The target was peptide deformylase from the Microgenomates group.

Target sequence: MKKIITVPHKTLRTVATDLQKSSGSSFLMQELQNALRNSNPKGAGLALPQIDSSFRGFSVFLSAEENALDTTRPSSRKQDVQMKSFINPKIVDVPSEKTFGPDSEDPILEGCLSIPTIYGPVPRFAWLRLSYLDLNFTAHEETFYGFYARVIQHEYDHLEGILFTDYSLRLELPLYQLDNGKMNSIPLDIVKTW

Starting nanobody, numbered sequentially along the chain: DVQLVESGGGLVQAGGSLGLSCAASGTIFEDDIAGWYRQAPGKQREMVATSEGEDDLYYADSAKGRFTISRDNAKNTVYLQMNSLKPEDTAVYYCNYIEVIDQLYLSLYWGQGTQVTVSS

Computed backbone of the complex, before any changes:
């Protein structure tokens, strides 16, 4: 089973290249899915660079029902999510503005399996239209909304060598460390080495 | 969405006790983190006590032995019992709720705060 790499790591900063259809690509996507399924803490998504692979692929847990309803705060830790995988994704369309979640006073905080214990608000588009290949390399173009749009943009950034803390540093957004039930603000200087 | 309303603050003499209550307008899930922070004038907001579920309780050193956090998930309410109060405990006390949307995506909620003033 592939290990999830953490900051600092060169592969997290490398722009990924397209996957080609092959038994090797299928195996690599299976390794990604296994790493996500077995992650601790359990992640909402995982990108190939996070398992030390500089190729354009990611997987997310997604509820088609909640996505269609434009859910910004999914009601559930429920079992209705299914793993969905994306190969060679490209963002085709987005709205003009970004948001921190449905309520600007109560933002959604993002974390990352490659940046353990760190959380922060991140501006994301409220929806996106994405072209991608599924695990059979069949092409799709689909619109994702709300929370799942947020997760997909987070994973897409990994393919560009972008970490969510890059937004924190550039936009002077707060960062927190959650440690044994205590949420502490942390200085932004710490992420400069990541 | 969750809205948090604190109550129970007020003026008390040193050595006295106060009980704070935080009522949530939405569901508080048992695995989420809920607790109390405080902010004295000119200081940064600091953790006082938090609860991760009913069994994992965390206290600031200044609160240990004097304060007790509890929660009633059926009532969507978090409590802070404060005993042996000192003038140094004077602050605005904020209820905090961290909803775990997914283990790596959180929603952070704050109440408006309730003033606690401890006179000598």
């Amino acid at each position: 089973m592939k290990k999830i790499i953490t900051v600092p790591h060169k592969t997290l900063r490398t722009v990924a290249t397209d996957l080609q259809k092959s038994s090797g690509s299928s195996f690599l996507m299976q390794e990604l899915q296994n790493a996500l399924r077995n992650s601790n803490p359990k992640g909402a998504g995982l990108a190939l660079p996070q398992i030390d692979s500089s190729f354009r692929g990611f997987s997310v847990f997604l509820s088609a029902e909640e996505n269609a309803l434009d859910t910004t705060r999914p009601s559930s830790r429920k079992q209705d999510v299914q793993m969905k995988s994306f190969i060679n994704p490209k963002i085709v369309d987005v709205p003009s503005e970004k948001t921190f979640g449905p309520d600007s006073e109560d933002p959604i905080l993002e974390g990352c399996l490659s940046i353990p214990t760190i959380y922060g608000p991140v501006p994301r588009f409220a929806w996106l239209r994405l072209s991608y290949l599924d695990l059979n390399f069949t092409a799709h173009e689909e619109t994702f909304y709300g929370f799942y749009a947020r997760v997909i943009q987070h994973e897409y950034d990994h393919l560009e060598g972008i970490l969510f803390t890059d937004y924190s540093l550039r936009l002077e957004l707060p960062l927190y460390q959650l440690d044994n039930g205590k949420m502490n603000s942390i200085p932004l200087d710490i992420v400069k080495t990541w | 969405d969750v809205q948090l309303v604190e109550s129970g603050g007020g003026l008390v003499q040193a050595g006295g006790s106060l009980g704070l209550s935080c009522a949530a307008s939405g569901t508080i899930f048992e695995d989420d983190i809920a607790g109390w922070y405080r902010q004295a004038p000119g200081k940064q907001r600091e953790m006082v006590a938090t609860s991760e579920g009913e069994d994992d309780l965390y206290y600031a050193d200044s609160a240990k032995g004097r304060f007790t956090i509890s929660r009633d998930n059926a009532k969507n309410t978090v409590y802070l019992q404060m005993n042996s109060l000192k003038p140094e405990d004077t602050a605005v006390y904020y209820c905090n709720y961290i909803e775990v949307i997914d283990q790596l995506y959180l929603s952070l909620y704050w109440g408006q705060g309730t003033q606690v003033t401890v006179s000598s």

Every structure and outcome here reflects a computer prediction of the interface, and none was measured in a lab.

Round 1 made Leu104→Val + Leu106→Phe in the binder's CDR3 loop, and predicted binding was weaker. The shorter Val104 kept the backbone hydrogen bond to target Gly111 but no longer reached Cys112. Phe106 held on to target Leu109 and Tyr119 and extended to Leu178 and Met183. Either replacement could have caused the loss, and the starting design remained the template for the next round.

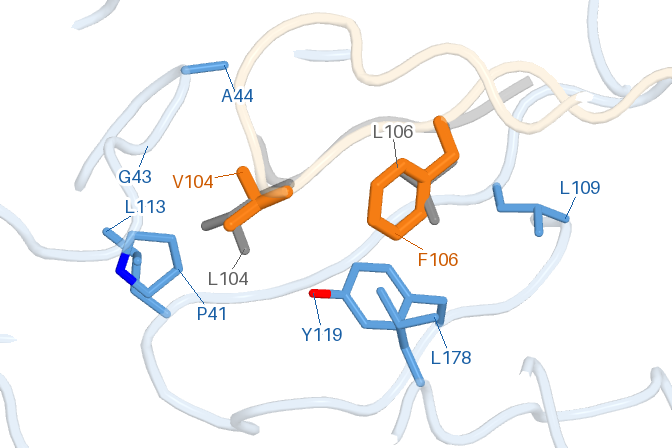
Leu104→Val + Leu106→Phe near target Leu109, Leu113 and Tyr119, with old side chains in gray, new ones in orange and target residues in blue. Each close-up shows one of several predicted models, with close polar atoms joined by dashes; only those that persist from model to model count as bonds in the text.

In round 2, Ile101→Thr + Tyr105→Arg in CDR3 brought a large predicted loss. Ile101 had rested against target Pro74, Ile108 and Phe147, whereas threonine found no lasting partner. Arg105 formed a salt bridge with target Glu66 and touched Ile108 and Phe147, but gave up the tyrosine's contacts with Ala44, Glu110, Arg150 and Val151. The more polar pair probably covered this partly hydrophobic surface poorly.

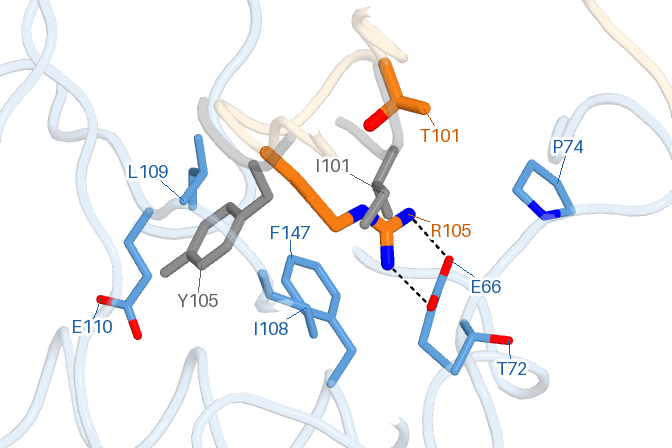
Ile101→Thr + Tyr105→Arg beside target Glu66, Pro74, Ile108 and Phe147.

Round 3 tried Leu106→Ile alone, and computed binding went up. Both residues made a backbone hydrogen bond with target Leu109 and lay against Tyr119, but isoleucine also pressed against Leu109. Branching closer to the backbone may have let it fill that space more snugly. This design became the template.

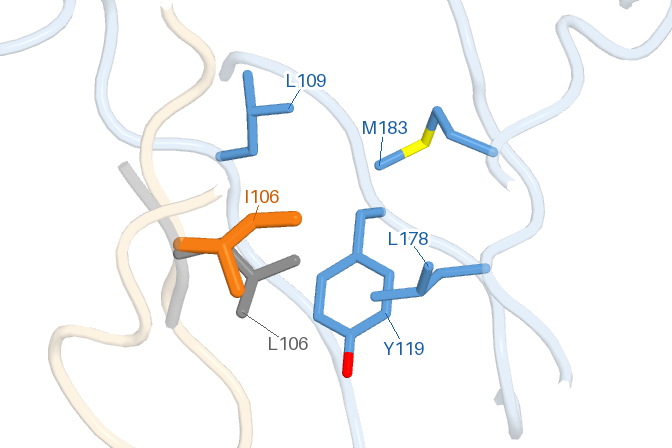
Leu106→Ile with target Leu109, Tyr119, Leu178 and Met183.

Tyr58→Gln + Ser107→Ile, in round 4, left predicted binding about the same. In CDR2, Tyr58 had covered target Asn180 and Gly181, while glutamine only grazed Asn180. In CDR3, Ile107 exchanged the serine's hydrogen bond to target Arg73 for packing against Asp106 and Ile108. The effects may have cancelled or both been small, and neither replacement was kept.

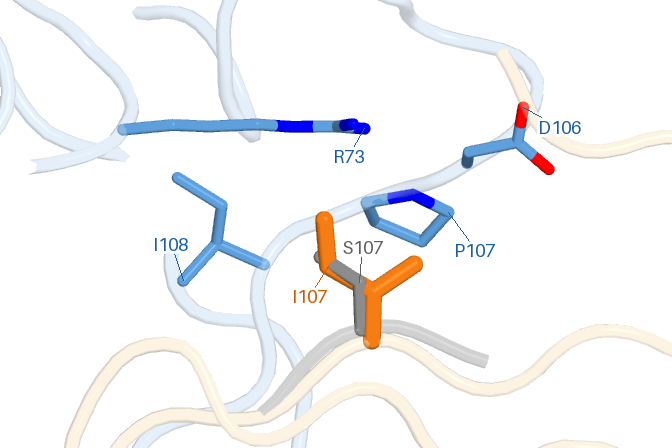
Ser107→Ile next to target Arg73, Asp106, Pro107 and Ile108.

With Tyr109→Asp in round 5, computed binding went down. This CDR3 tyrosine had hydrogen-bonded to target Arg73 and leaned on Asp106. Aspartate lost both interactions and put a negative charge near that same target Asp106. Repulsion and the missing ring are both plausible causes, so the template's tyrosine appeared the better match.

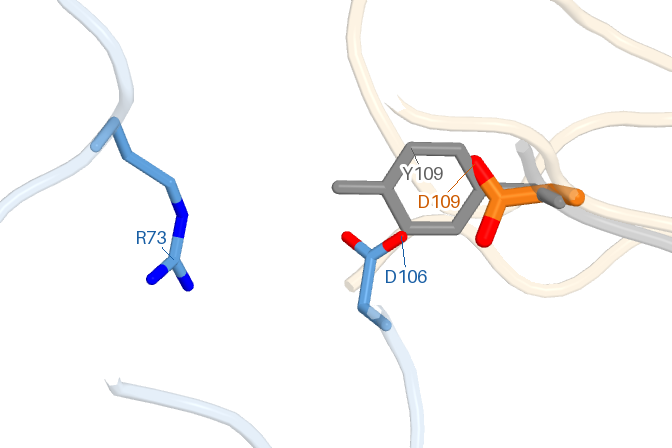
Tyr109→Asp near target Arg73 and Asp106.

Round 6 moved to CDR1 with Glu30→Asp, which made no real difference to predicted binding. Neither side chain had a steady partner on the target. Shortening an unengaged residue while keeping its charge presumably gave the interface little to respond to, and Glu30 stayed.

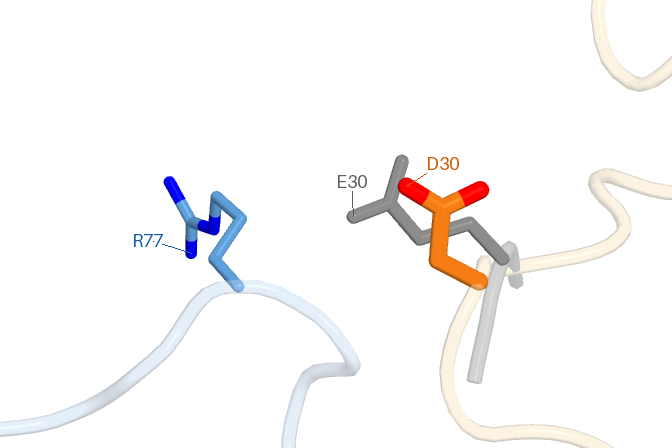
Glu30→Asp, shown with target Arg77.

Computed binding held level in round 7, after Thr50→Ser in CDR2. Both residues hydrogen-bonded to the backbone of target Gly181. Serine retains the hydroxyl and lacks only a methyl group, which suggests that the methyl contributed little. The template was unchanged.

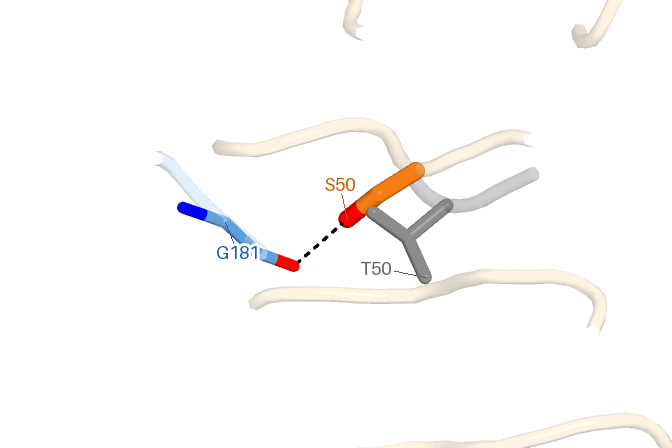
Thr50→Ser beside target Gly181.

Round 8 combined Tyr58→Thr + Asp102→Trp for neither a predicted gain nor a loss. In CDR3, Asp102 had touched target Ala44 and Phe147. Tryptophan kept those, spread onto Gly43, Phe61, Ser76 and Val81, and hydrogen-bonded to the backbones of Lys42 and Gly43. Meanwhile binder Thr58 gave up most of the tyrosine's contact with target Asn180 and Gly181, and binder Thr50 lost its hydrogen bond. Losses in CDR2 may have offset the broader footprint, and the pair was set aside.

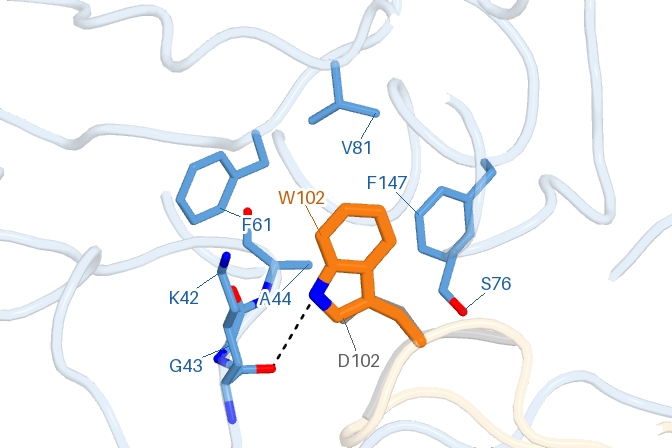
Asp102→Trp among target Lys42, Gly43, Ala44, Phe61 and Phe147.

In round 9, Ile106→Leu + Ser107→Ile left computed binding essentially where it was. Returning to leucine removed the packing against target Leu109, while Ile107 again traded the hydrogen bond to target Arg73 for contact with Asp106 and Ile108. Since leucine had been the less favored residue in round 3, Ile107 may have made up the difference. The template kept Ile106 and Ser107.

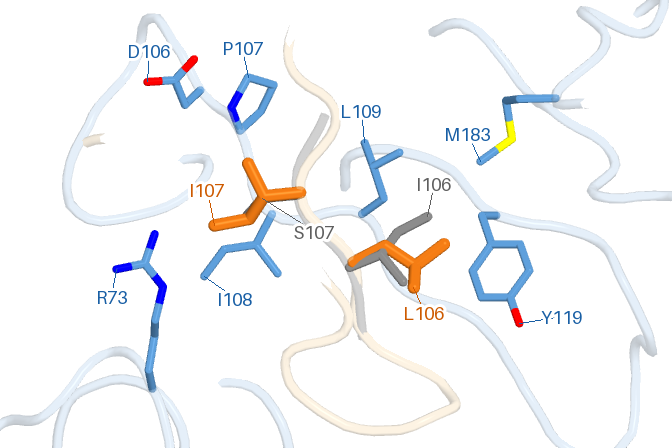
Ile106→Leu + Ser107→Ile with target Arg73, Asp106, Ile108, Leu109 and Tyr119.

Round 10 introduced Leu104→Gly + Tyr105→Asp + Ile106→Thr, and predicted binding was far weaker. This stretch of CDR3 had engaged target Cys112 and Leu113 through Leu104, target Phe147 and Val151 through Tyr105, and target Leu109 and Tyr119 through Ile106. The variant could not be placed reliably on the target, so its contacts are unknown. Stripping so much hydrophobic surface at once probably removed the loop's anchorage.

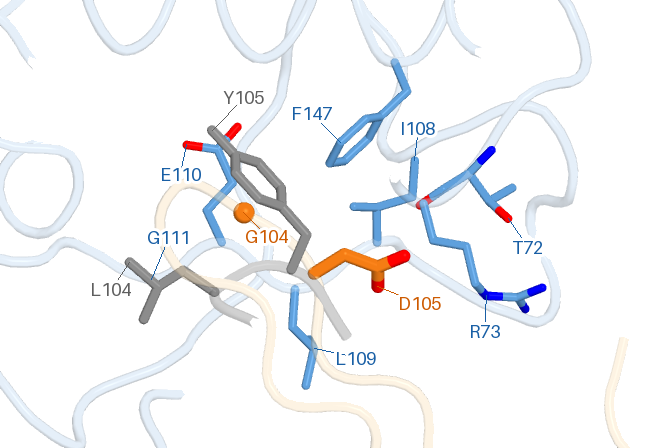
Leu104→Gly + Tyr105→Asp, drawn with target Ile108, Glu110, Gly111 and Phe147.

Val100→Phe + Ser107→Tyr, both in CDR3, gave a predicted gain in round 11. Val100 had only brushed target Ser76, whereas phenylalanine settled against Leu178. Tyr107 lost the serine's hydrogen bond but lay across target Arg73, Pro74, Asp106, Pro107 and Ile108. Aromatic rings pack well against prolines and aliphatic side chains, which may explain the gain, although the credit cannot be divided. Both replacements entered the template.

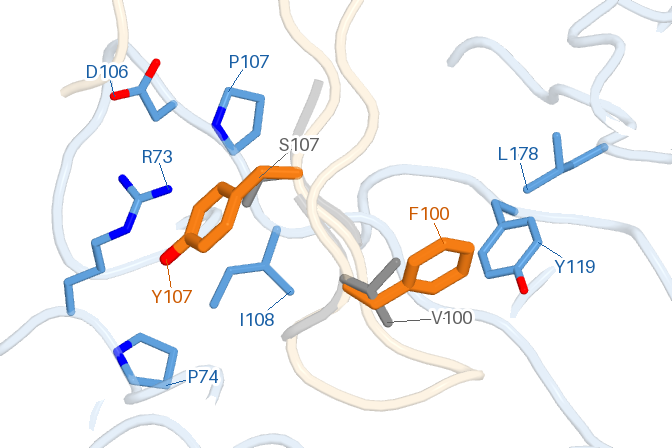
Val100→Phe + Ser107→Tyr near target Arg73, Pro74, Pro107, Ile108 and Leu178.

Round 12 made Ile33→Leu + Phe100→His + Leu104→Gly, with little change in computed binding. Leu33, in CDR1, kept target Gly181 but lost Leu178, and His100 only skimmed target Ser76, Arg77 and Leu178. Gly104 shed all the leucine's packing while retaining the backbone hydrogen bond with target Gly111. Elsewhere, binder Asp31 gained a salt bridge to target Arg77, and binder Trp110 met target Met183. The contacts do not fully explain why so much lost packing was tolerated. Nothing was carried forward.

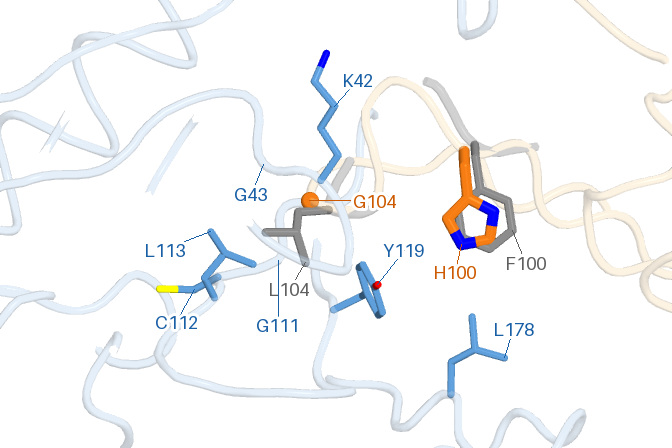
Phe100→His + Leu104→Gly with target Gly111, Cys112, Leu113 and Leu178.

After Glu52→Gln + Glu99→Gln + Leu104→Phe in round 13, predicted binding was stronger. Phe104 preserved the leucine's contacts with target Pro41, Gly43, Gly111, Cys112 and Leu113, including the backbone hydrogen bond, and added Lys42. Neither glutamine engaged the target steadily, although Glu52 in CDR2 had grazed target Gly181 and Glu99 in CDR3 had formed a salt bridge with target Arg73. The larger ring, the reduced negative charge or both could have helped. All three replacements joined the template.

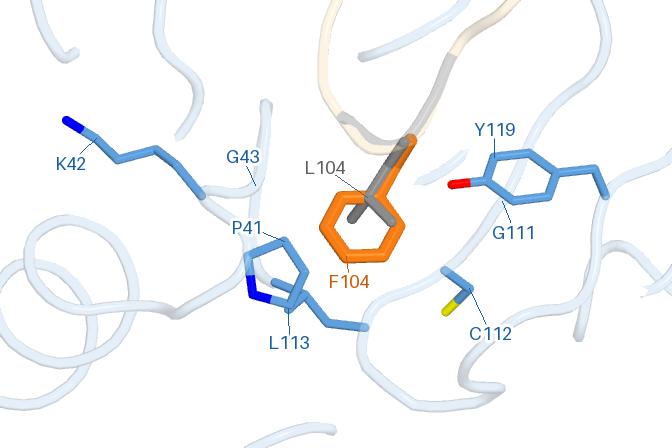
Leu104→Phe among target Pro41, Lys42, Gly43, Gly111, Cys112 and Leu113.

Round 14 tried Ile101→Val + Asp102→Lys + Ile106→Val, and computed binding went down sharply. Val101 lost target Pro74 and Ile108. Lys102 gave up the salt bridge that aspartate made with target Lys78 in this template, lying instead against Lys42, Gly43, Ala44 and Glu66. Val106 lost both its packing and the backbone hydrogen bond with target Leu109. The whole binder shifted, and its framework Tyr37 no longer bonded to target Met183, so the damage cannot be traced to one residue.

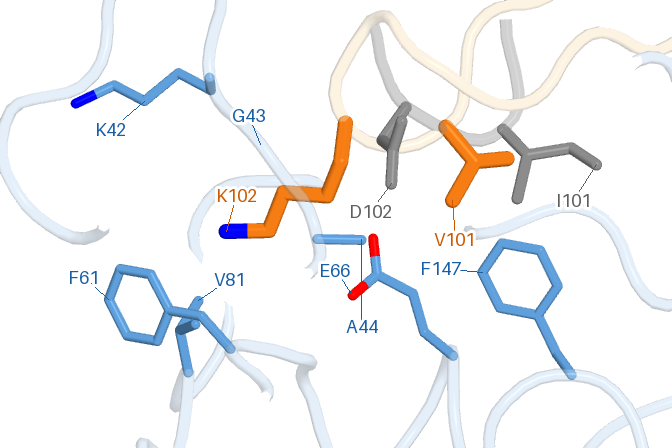
Ile101→Val + Asp102→Lys beside target Lys42, Ala44, Glu66 and Phe147.

The single replacement in round 15, Asn96→Arg at the base of CDR3, produced a large predicted loss. Asparagine had made only faint contact with target Met183, and arginine packed against it. At the same time, binder Trp110 lost that methionine and binder Ile98 lost target Leu178. A long, charged side chain may have disrupted this hydrophobic patch, and a salt bridge gained between binder Asp32 and target Arg77 evidently did not compensate.

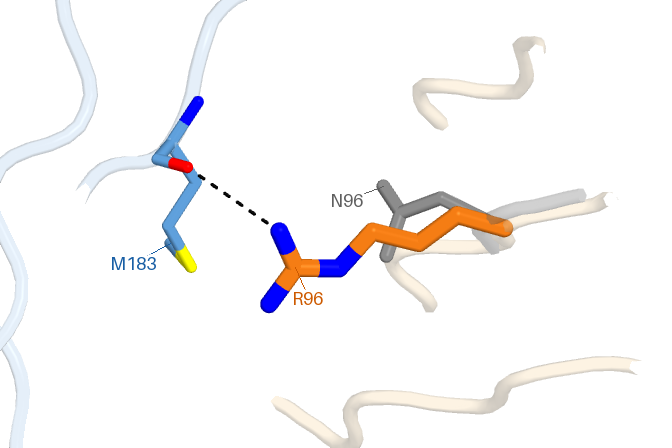
Asn96→Arg next to target Met183.

Predicted binding stayed about level with Gln99→Tyr in round 16. The glutamine had no steady partner, while tyrosine reached target Arg77. Salt bridges also appeared from binder Asp1 and Asp32 to target Arg73 and Arg77, respectively, but binder Trp110 slipped off target Met183. The added contacts brought no net benefit, and Gln99 remained.

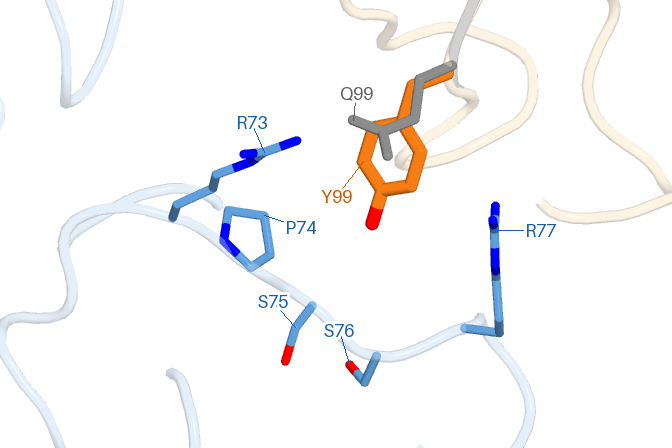
Gln99→Tyr alongside the target loop from Arg73 to Arg77.

Round 17 paired Asp102→Thr + Phe104→Leu, and computed binding was much the same. Thr102 exchanged the salt bridge to target Lys78 for contact with Phe147. Leu104 lost target Lys42 and Gly43 but kept the bond to Gly111, while binder Gln103 regained a hydrogen bond to the backbone of target Lys42. Neither the salt bridge nor the ring seemed indispensable, which cautions against crediting round 13 to phenylalanine alone. The template stood.

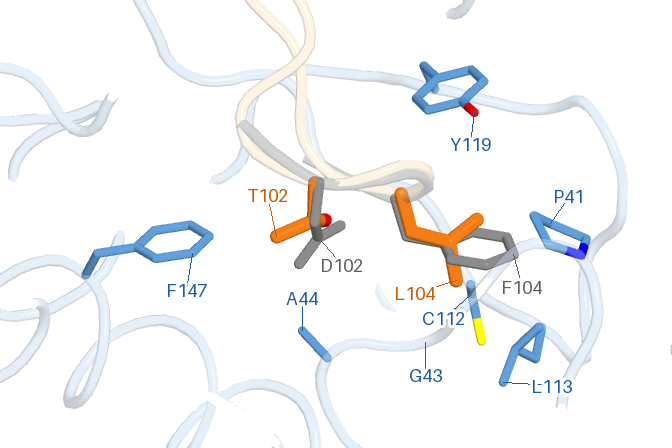
Asp102→Thr + Phe104→Leu with target Pro41, Gly43, Cys112, Leu113 and Phe147.

In round 18, Tyr107→Arg had no clear effect on predicted binding. Arginine abandoned the tyrosine's broad contact around target Pro74 and Pro107 and formed a salt bridge with target Asp70. A charge pair may have stood in for the packing, but with no improvement the template kept its tyrosine.

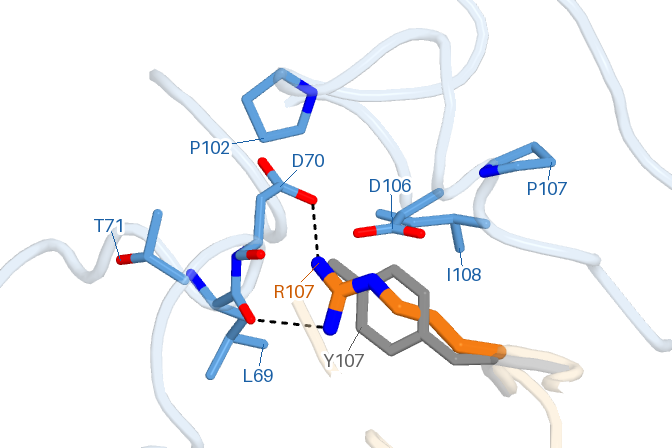
Tyr107→Arg near target Asp70, Asp106, Pro107 and Ile108.

The best design overall was the one made in round 13, carrying Glu52→Gln + Glu99→Gln + Val100→Phe + Leu104→Phe + Leu106→Ile + Ser107→Tyr. Its predicted binding was far stronger than that of the starting nanobody, and its interface was modelled with confidence.

Final sequence: DVQLVESGGGLVQAGGSLGLSCAASGTIFEDDIAGWYRQAPGKQREMVATSQGEDDLYYADSAKGRFTISRDNAKNTVYLQMNSLKPEDTAVYYCNYIQFIDQFYIYLYWGQGTQVTVSS

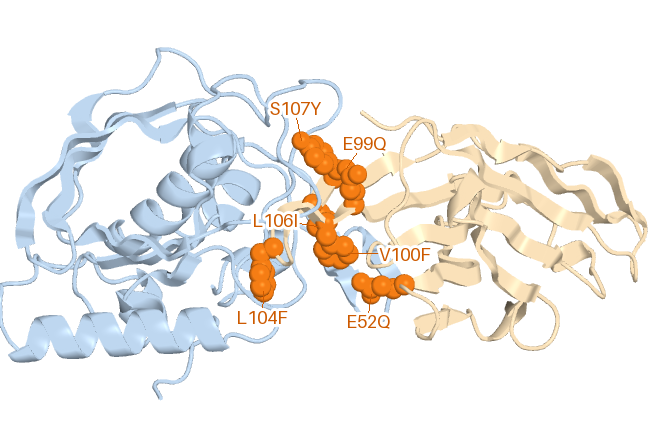
The final complex, with the target in pale blue, the binder in pale orange and side chains that differ from the start as orange spheres.

For this target, the predictions favored a largely hydrophobic CDR3, with backbone hydrogen bonds from binder positions 104 and 106 to target Gly111 and Leu109. Isoleucine at 106 was the one improvement shown in isolation. Binder Ile101 and Tyr105 covered the surface around target Ile108 and Phe147, and every combination that replaced either fared much worse. Aromatic residues at binder positions 100 and 107 helped as a pair, though arginine also served at 107. Position 104 held phenylalanine in the best design, but leucine and even glycine were tolerated in some combinations.

A second patch joined binder Ile33, Tyr37, Met47, Thr50, Tyr58, Ile98 and Trp110 to the target stretch from Leu178 to Met183. There the predictions accepted either small hydroxyl side chain at binder position 50 and strongly preferred asparagine to arginine at 96. They also argued against aspartate in place of binder Tyr109, close to target Asp106, and against making the core of CDR3 both smaller and more polar. Extra contacts alone did not guarantee a predicted gain: the favored designs added hydrophobic packing while leaving the loop's backbone pairing intact.